# Nanobody recognition of an acidic helical surface on a DUF86 protein

A protein surface rich in carboxylates and amides is costly to cover, because water already satisfies these groups and a binder must compensate for what it displaces. The largely helical site studied here, on a DUF86 domain-containing protein from Aeromonadaceae, posed that problem, with aspartate, glutamate and glutamine lying among a few aliphatic side chains.

Target sequence: MWELDYVHPQQGTTSIDNNGYLSAQQEHLDQCELDLAELQRRLSQAPWSRFEQRAAERTLQLLIKSCIGIAKQWSKQVTGKASNEALTAFNRLTDRQLIQVQIPWRKVVGLRNALVHDYLEVDTDIIRDVIASNYHQPLLEFARQGLIALGSVRSEASQ

Starting nanobody (VHH): QVQLVETGGGLVQAGGSLRLSCAASGNNFSLKYVGWFRQAPGKQRELVAAINSSGTASYADSVKGRFTISRDNTKGSVYLQMNSLKPEDTAVYYCAAIVKSSSGTYSVYWGRGTQVTVSS

Modelled complex:
């Protein structure tokens, strides 16, 4: 079905579109990492202010959202099937042994859903514990591994 | 443009050691995240070890305690020290990196791989 001005649409994406996505996601992950590291440093010195607590919650929410988006793109690349469900995407990657089952993705997705829908009912001690215990670091690792995998499809020179 | 070249592979007897090097070359870039991957015949490529720009390392369970990843930011090189090698470590080993250019653009690069063969 044609959508644009009587020109034949290209069936695939251009390399510029994928380069932009990967670069934007990498920059976003770097910003999340820096912000969470600073919030962790401040927490080691004093309880967070209300503004710091909200920044931590939002940054963690955004990091988890990136993990979900990357999982969906990565699982689609390896299976050929799009996923509407975050857990399905993670399960497909685990089933193909592309990621190790170390992160409790059901709990991670549940936390993000709570932050989005039940913001005032999220236990603030949970957010502080996640950051203080470095539980955000495996999320950053997953996201970067996923972006490397997505980049290899575009940079594959039949190595 | 950035190129990654792996060296240090070869044939070694079980229980032996090898040190792989991943040399990054190019102009005006930084290595944000570097991973060592391996692929045995008929198997999927798997992450073995990774190191971020702050030097934080991570490892697959199958190599913890035997392999060590490190980086030398002055040379733009990343190393994988592989001790107590087993026949199941036999694979082609690749380095891959997330690279930030001076213009702020991120890209992913892969090396061509180096063969590691562990004989019993």
């Amino acid at each position: 079905m044609w959508e644009l001005d009587y020109v034949h649409p290209q069936q695939g994406t251009t390399s510029i579109d994928n380069n932009g996505y990967l670069s934007a996601q990498q920059e976003h992950l770097d910003q999340c990492e820096l912000d969470l590291a600073e919030l962790q440093r401040r927490l080691s010195q004093a309880p967070w202010s209300r503004f710091e607590q909200r920044a931590a919650e939002r940054t963690l929410q955004l990091l988890i959202k990136s993990c979900i988006g990357i999982a969906k793109q990565w699982s689609k690349q390896v299976t050929g099937k799009a996923s509407n469900e975050a857990l399905t995407a993670f399960n497909r990657l685990t089933d193909r042994q592309l990621i190790q089952v170390q992160i409790p993705w059901r709990k991670v997705v549940g936390l993000r859903n709570a932050l989005v829908h039940d913001y005032l009912e999220v236990d603030t001690d949970i957010i502080r514990d996640v950051i203080a215990s470095n539980y955000h670091q495996p999320l950053l690792e997953f996201a970067r591994q996923g972006l490397i995998a997505l980049g290899s499809v575009r940079s594959e020179a039949s190595q | 443009q950035v190129q990654l070249v792996e060296t240090g592979g070869g044939l070694v007897q079980a229980g032996g050691s090898l040190r792989l090097s991943c040399a990054a070359s190019g102009n005006n870039f930084s290595l944000k995240y570097v991973g060592w991957f391996r692929q045995a015949p008929g198997k999927q490529r798997e992450l073995v070890a990774a190191i971020n720009s702050s030097g934080t390392a991570s490892y697959a369970d199958s190599v913890k305690g035997r392999f060590t990843i490190s980086r030398d930011n002055t040379k733009g090189s990343v190393y994988l020290q592989m001790n107590s090698l087993k026949p199941e470590d036999t694979a082609v080993y690749y380095c891959a990196a997330i690279v930030k250019s001076s213009s702020g653009t991120y890209s992913v690069y892969w090396g061509r791989g180096t063969q590691v063969t562990v004989s019993s």

All structures and outcomes came from computer prediction, and none was confirmed by experiment. Each nanobody mutant was compared with the baseline, the best design up to that point. Residues are numbered sequentially along each chain, without an antibody numbering scheme.

## 1. Y33N

In the nanobody's CDR1, Tyr33 hydrogen-bonded to the target's Glu141 and lay against Glu141, Arg144 and Ile148. Replacing it with asparagine was predicted to be severely damaging. The mutant could not be placed reliably on the target. Asparagine can form hydrogen bonds, but probably lacked the reach and broad surface to span these residues.

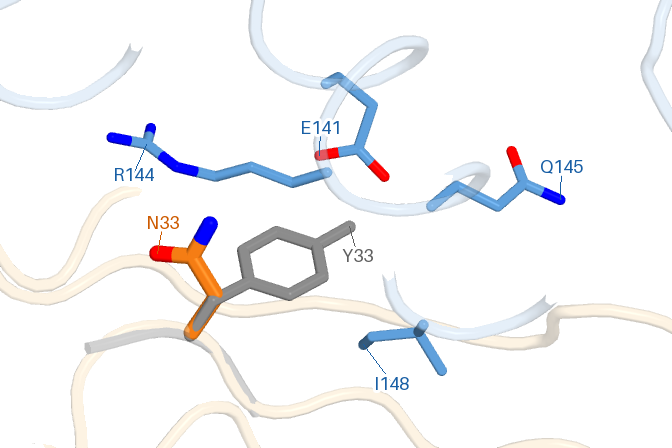
Y33N overlaid on the baseline pose near Glu141, Arg144 and Ile148, with the old side chain gray, the new one orange and target residues blue. Each close-up shows one of several predicted models, with close polar atoms joined by dashes; some don't hold up in repeat predictions, and the text doesn't count them.

## 2. A96I

Ala96, at the base of CDR3, only grazed the target's Ile148. Isoleucine here was predicted to be advantageous, and A96I became the baseline.

Ile96 rested against Ile148, plausibly filling space that a methyl group had left open. The pose also shifted, so the benefit may not have been purely local. The binder's Lys32, Leu47 and Asn52 gained packing with the target's Asp30, Glu141 and Glu33, respectively, while its Ile98, Val108 and Trp110 lost contact with Arg144, Gly151 and Ser152.

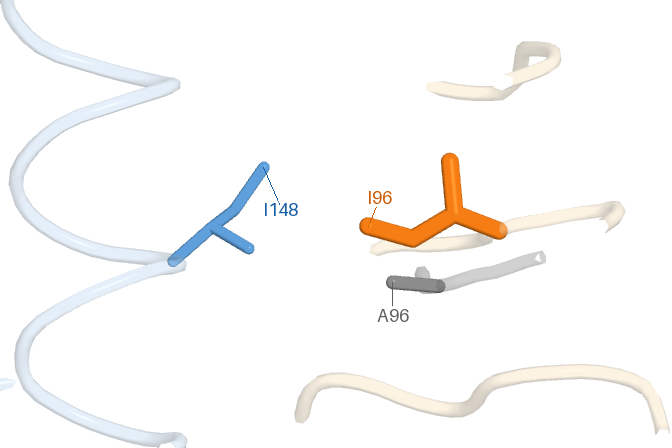
A96I beside the target's Ile148.

## 3. K32E

Lys32 of CDR1 lay against the target's Asp30 and formed a salt bridge with it. The charge reversal was predicted to be highly damaging. No dependable binding geometry emerged, presumably because an attractive ion pair had become a repulsive one.

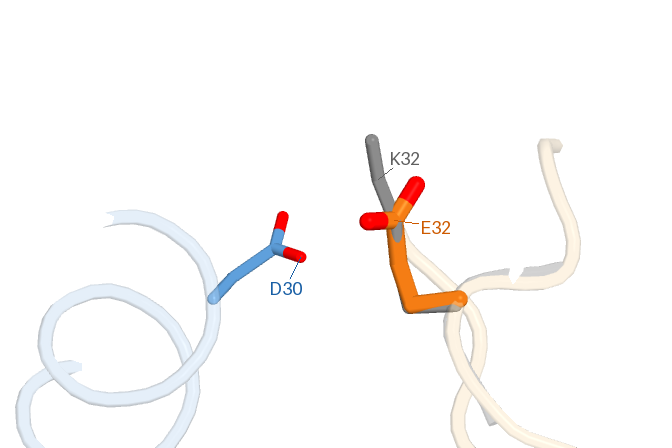
K32E superimposed on the baseline pose, with the target's Asp30.

## 4. N52D

In CDR2, Asn52 touched the target's Glu33 and hydrogen-bonded to both Glu33 and Gln137. Aspartate, despite its similar shape, was predicted to be severely damaging. In a shifted pose, Asp52 still met Glu33 but made neither hydrogen bond. Holding like charges so close together was the likely cost.

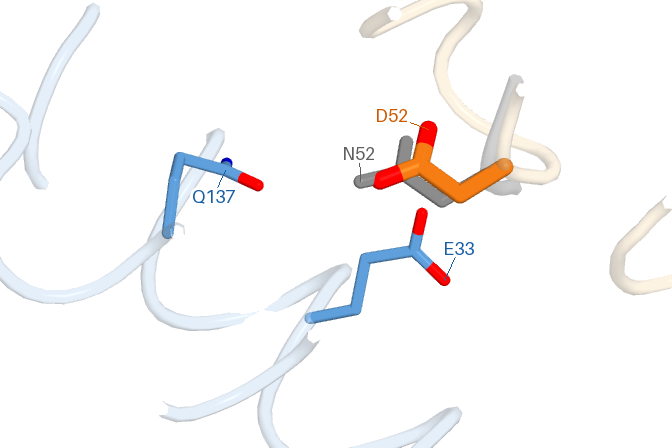
N52D with the target's Glu33 and Gln137.

## 5. Y106H

Tyr106 of CDR3 stretched along the target's Ser23, Gln26, Glu27 and Asp30, hydrogen-bonding to Ser23 through its backbone and to Asp30 through its hydroxyl. Substitution by histidine was predicted to be very damaging.

His106 kept the hydrogen bonds but no longer packed with Asp30. The binder's Lys32 also lost its salt bridge to Asp30, although its Lys100 gained one to the target's Glu27. The smaller ring apparently could not support the same arrangement around Asp30.

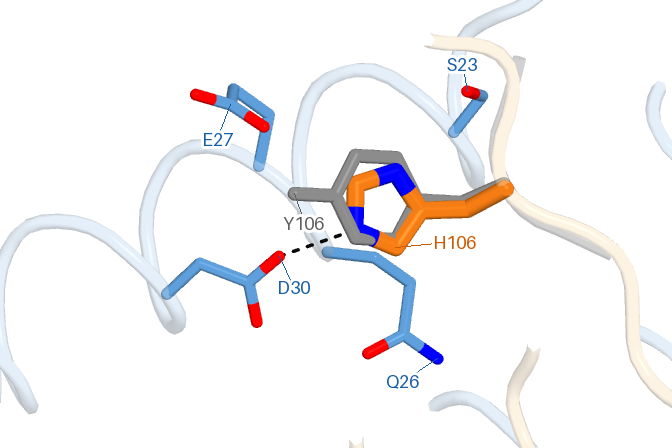
Y106H alongside the target's Ser23, Gln26, Glu27 and Asp30.

## 6. Y106F

Phenylalanine preserved the ring that Tyr106 laid along the target helix but removed the hydroxyl that bonded to Asp30. Even this small deletion was predicted to be severely damaging, and it left the pose uncertain. Together with the histidine mutant, it suggested that the position needed both tyrosine's dimensions and its hydrogen-bond donor.

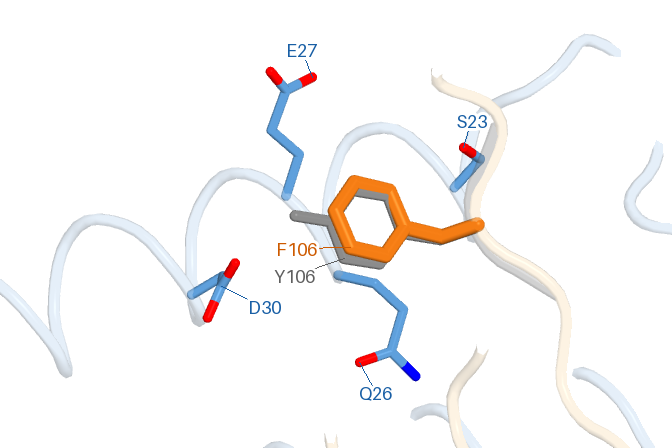
Y106F overlaid on the baseline pose, with the target's Ser23, Gln26, Glu27 and Asp30.

## 7. S54D

Ser54 of CDR2 hydrogen-bonded to the target's Glu33 through both backbone and side chain. An aspartate here was predicted to be damaging, though less so than at position 52. The pose moved, the hydrogen bonds disappeared, and Asp54 sat near the like charge of Glu33. Repulsion probably compounded the loss of serine's bonds.

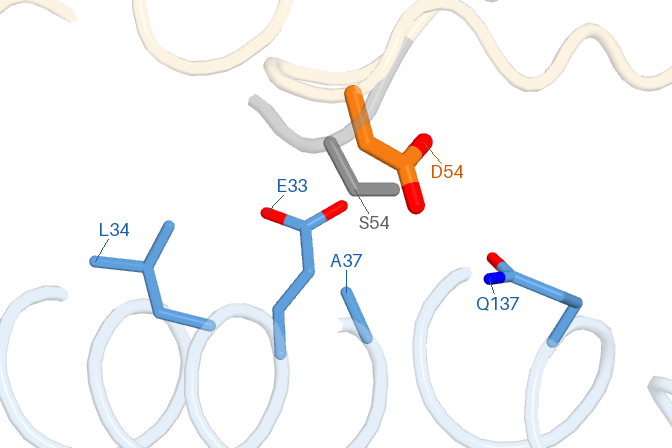
S54D near the target's Glu33, Leu34, Ala37 and Gln137.

## 8. N52Y

This substitution put a large aromatic residue in place of Asn52, the partner of the target's Glu33 and Gln137. It was predicted to be tolerated, with essentially no net change, and the baseline stood.

In a shifted pose, Tyr52 touched Glu33 and hydrogen-bonded to the backbone and side chain of the target's Glu141. The binder's Phe37 and Gln44 gained contacts and its Lys100 paired with Glu27, while its Leu47, Thr56 and Tyr106 each lost some packing. Gains and losses seemed to cancel, implying that asparagine's hydrogen bonds were replaceable.

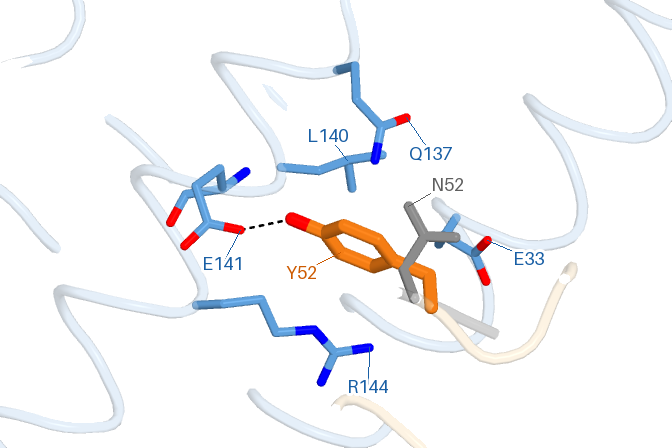
N52Y among the target's Glu33, Gln137, Glu141 and Arg144.

## 9. A50P

Ala50, at the start of CDR2, made only glancing contact with the target's Glu141. Proline was predicted to be strongly damaging.

Pro50 sat more closely against Glu141, and the binder's Lys100 and Tyr106 gained polar contacts with the target's Glu27, as did its Trp110 with Ser152. However, the binder's Lys32 lost Asp30 altogether. Proline, which has no backbone NH, may have disturbed the strand that supports these loops.

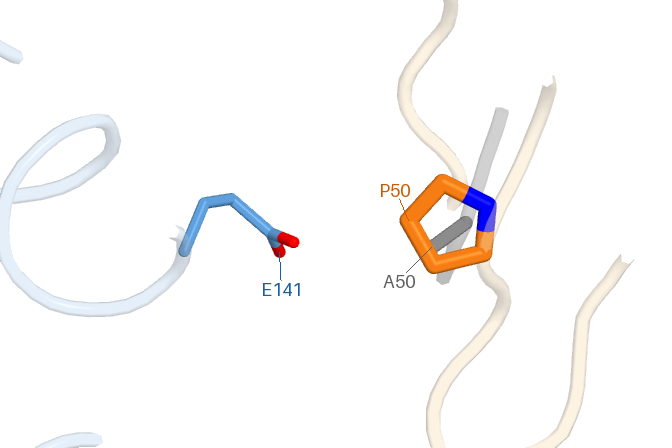
A50P next to the target's Glu141.

## 10. Y106E

Glutamate replaced the Tyr106 ring, which ran from the target's Ser23 to Asp30. The change was predicted to be severely damaging, and no credible pose was found. This mutant lacked both ring and donor, and probably suffered further from bringing negative charge toward the target's Glu27 and Asp30.

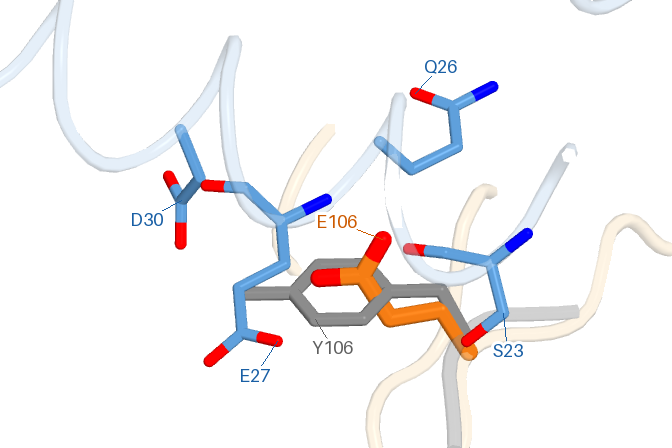
Y106E superimposed on the baseline pose, with the target's Ser23, Gln26, Glu27 and Asp30.

## 11. A50F

Phenylalanine added considerable bulk where Ala50 just brushed the target's Glu141. The substitution was predicted to be highly damaging.

The pose shifted, and Phe50 found no consistent partner. The binder's Lys32, Leu47 and Thr56 lost packing with the target's Asp30, Glu141 and Gln137, respectively, although the Lys100 salt bridge to Glu27 appeared again. With proline also disfavored, the position seemed to need a small residue that left its surroundings undisturbed.

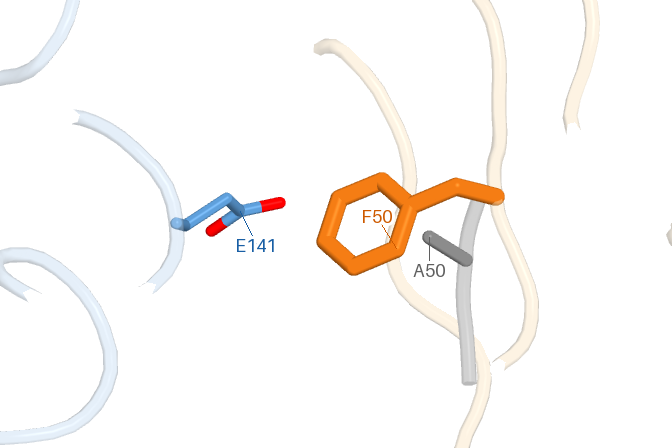
A50F with the target's Glu141.

## 12. T56K

Thr56 of CDR2 rested against the target's Gln137. Although the site was acidic overall, lysine here was predicted to be severely damaging. The model could not settle on a pose. A long, charged chain may have suited this neutral contact poorly, but the contacts alone did not explain so large an effect.

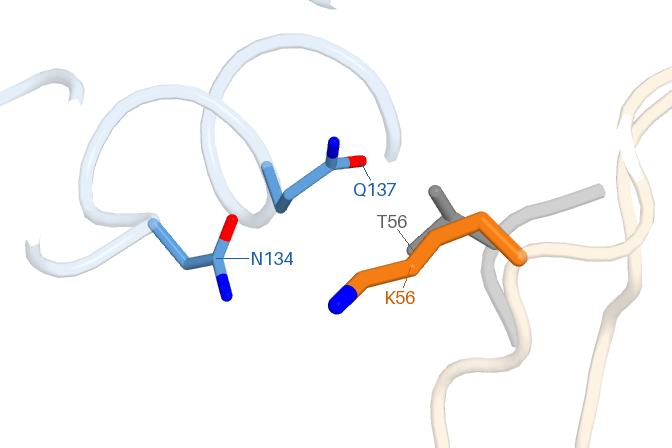
T56K overlaid on the baseline pose, near the target's Asn134 and Gln137.

## 13. Y33L

Leucine offered a purely aliphatic alternative to Tyr33, which bonded to the target's Glu141 and covered neighboring side chains. It was predicted to be very damaging, again without a trustworthy pose. Since neither a polar nor a nonpolar smaller residue sufficed, the site probably required the ring, the long-reaching hydroxyl, or both.

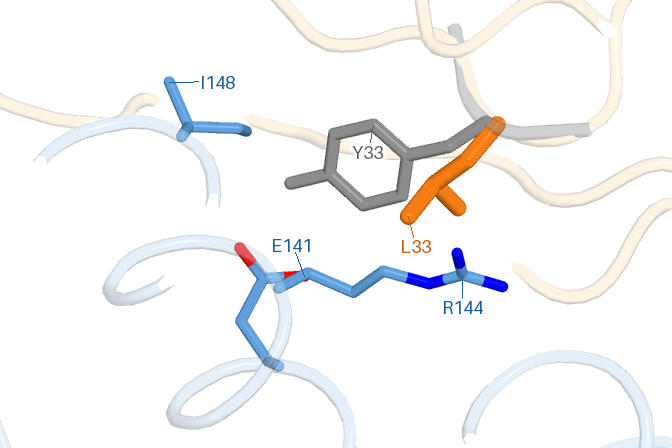
Y33L superimposed on the baseline pose, with the target's Glu141, Arg144 and Ile148.

## 14. S54R

Arginine introduced positive charge where Ser54 hydrogen-bonded to the target's Glu33. This substitution was predicted to be plainly damaging.

Arg54 formed no salt bridge with Glu33 and lay against the target's Ala37 instead. The binder's Trp110 gained a hydrogen bond to Ser152, while its Thr56 lost contact with Gln137. As both charges fared worse, serine's short-range hydrogen bonding appeared to be what mattered.

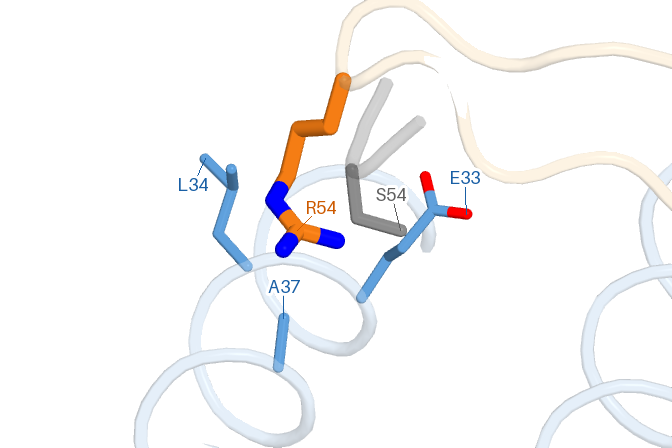
S54R near the target's Glu33, Leu34 and Ala37.

## 15. N52G

Glycine removed the Asn52 side chain, which hydrogen-bonded to the target's Glu33 and Gln137. The mutant was predicted to be advantageous and became the baseline.

Gly52 scarcely reached Glu33, and the binder's Ser58 now hydrogen-bonded to Gln137. Extra room or backbone freedom may have let the neighboring residues settle better. This reading fitted the other mutants at position 52, where the amide was dispensable but negative charge was costly.

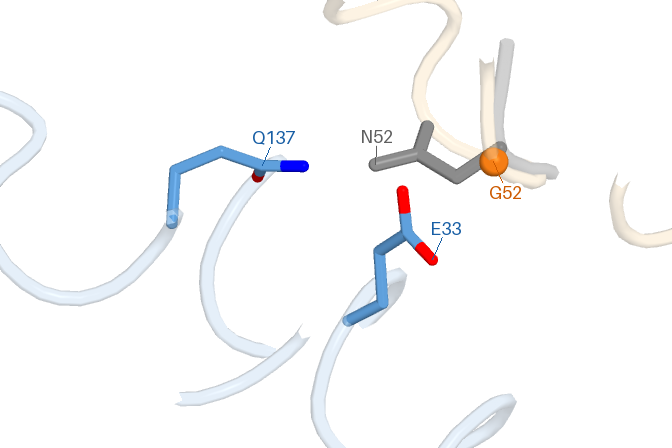
N52G with the target's Glu33 and Gln137.

## What the target wants from a binder

The best design carried N52G/A96I. It was predicted to be strongly advantageous relative to the starting nanobody, with a confidently modelled interface.

Final sequence: QVQLVETGGGLVQAGGSLRLSCAASGNNFSLKYVGWFRQAPGKQRELVAAIGSSGTASYADSVKGRFTISRDNTKGSVYLQMNSLKPEDTAVYYCIAIVKSSSGTYSVYWGRGTQVTVSS

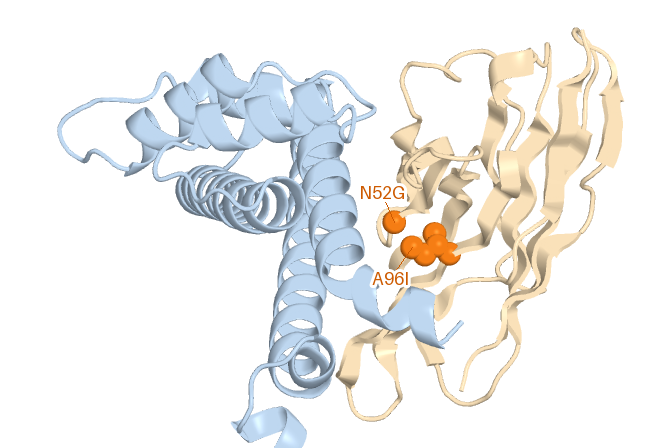
The final complex, with the target pale blue, the binder pale orange and the substituted side chains as orange spheres.

The predictions favored specific partners for the target's carboxylates. Its Asp30 was best served by the binder's Lys32 and Tyr106, its Glu141 by Tyr33, and its Glu33 by Ser54. Both tyrosines combined a broad ring with a hydrogen-bond donor, and no tested replacement matched them.

The target's Ile148 favored hydrophobic cover, supplied by the binder's Ile96 alongside Ile98 and Trp110. In CDR2, small residues were preferred: Ala50, Gly52 and Thr56, with Ser58 bonding to the target's Gln137. Framework contacts with the target's Gln100 and Gln145 extended the interface but went untested.

The predictions argued against acidic residues facing the target's Glu27, Asp30 or Glu33, against proline or bulk at binder position 50, and against long cationic side chains at positions 54 and 56. On this acidic surface, they favored positive charge where it met a carboxylate directly while preserving the contacts around it.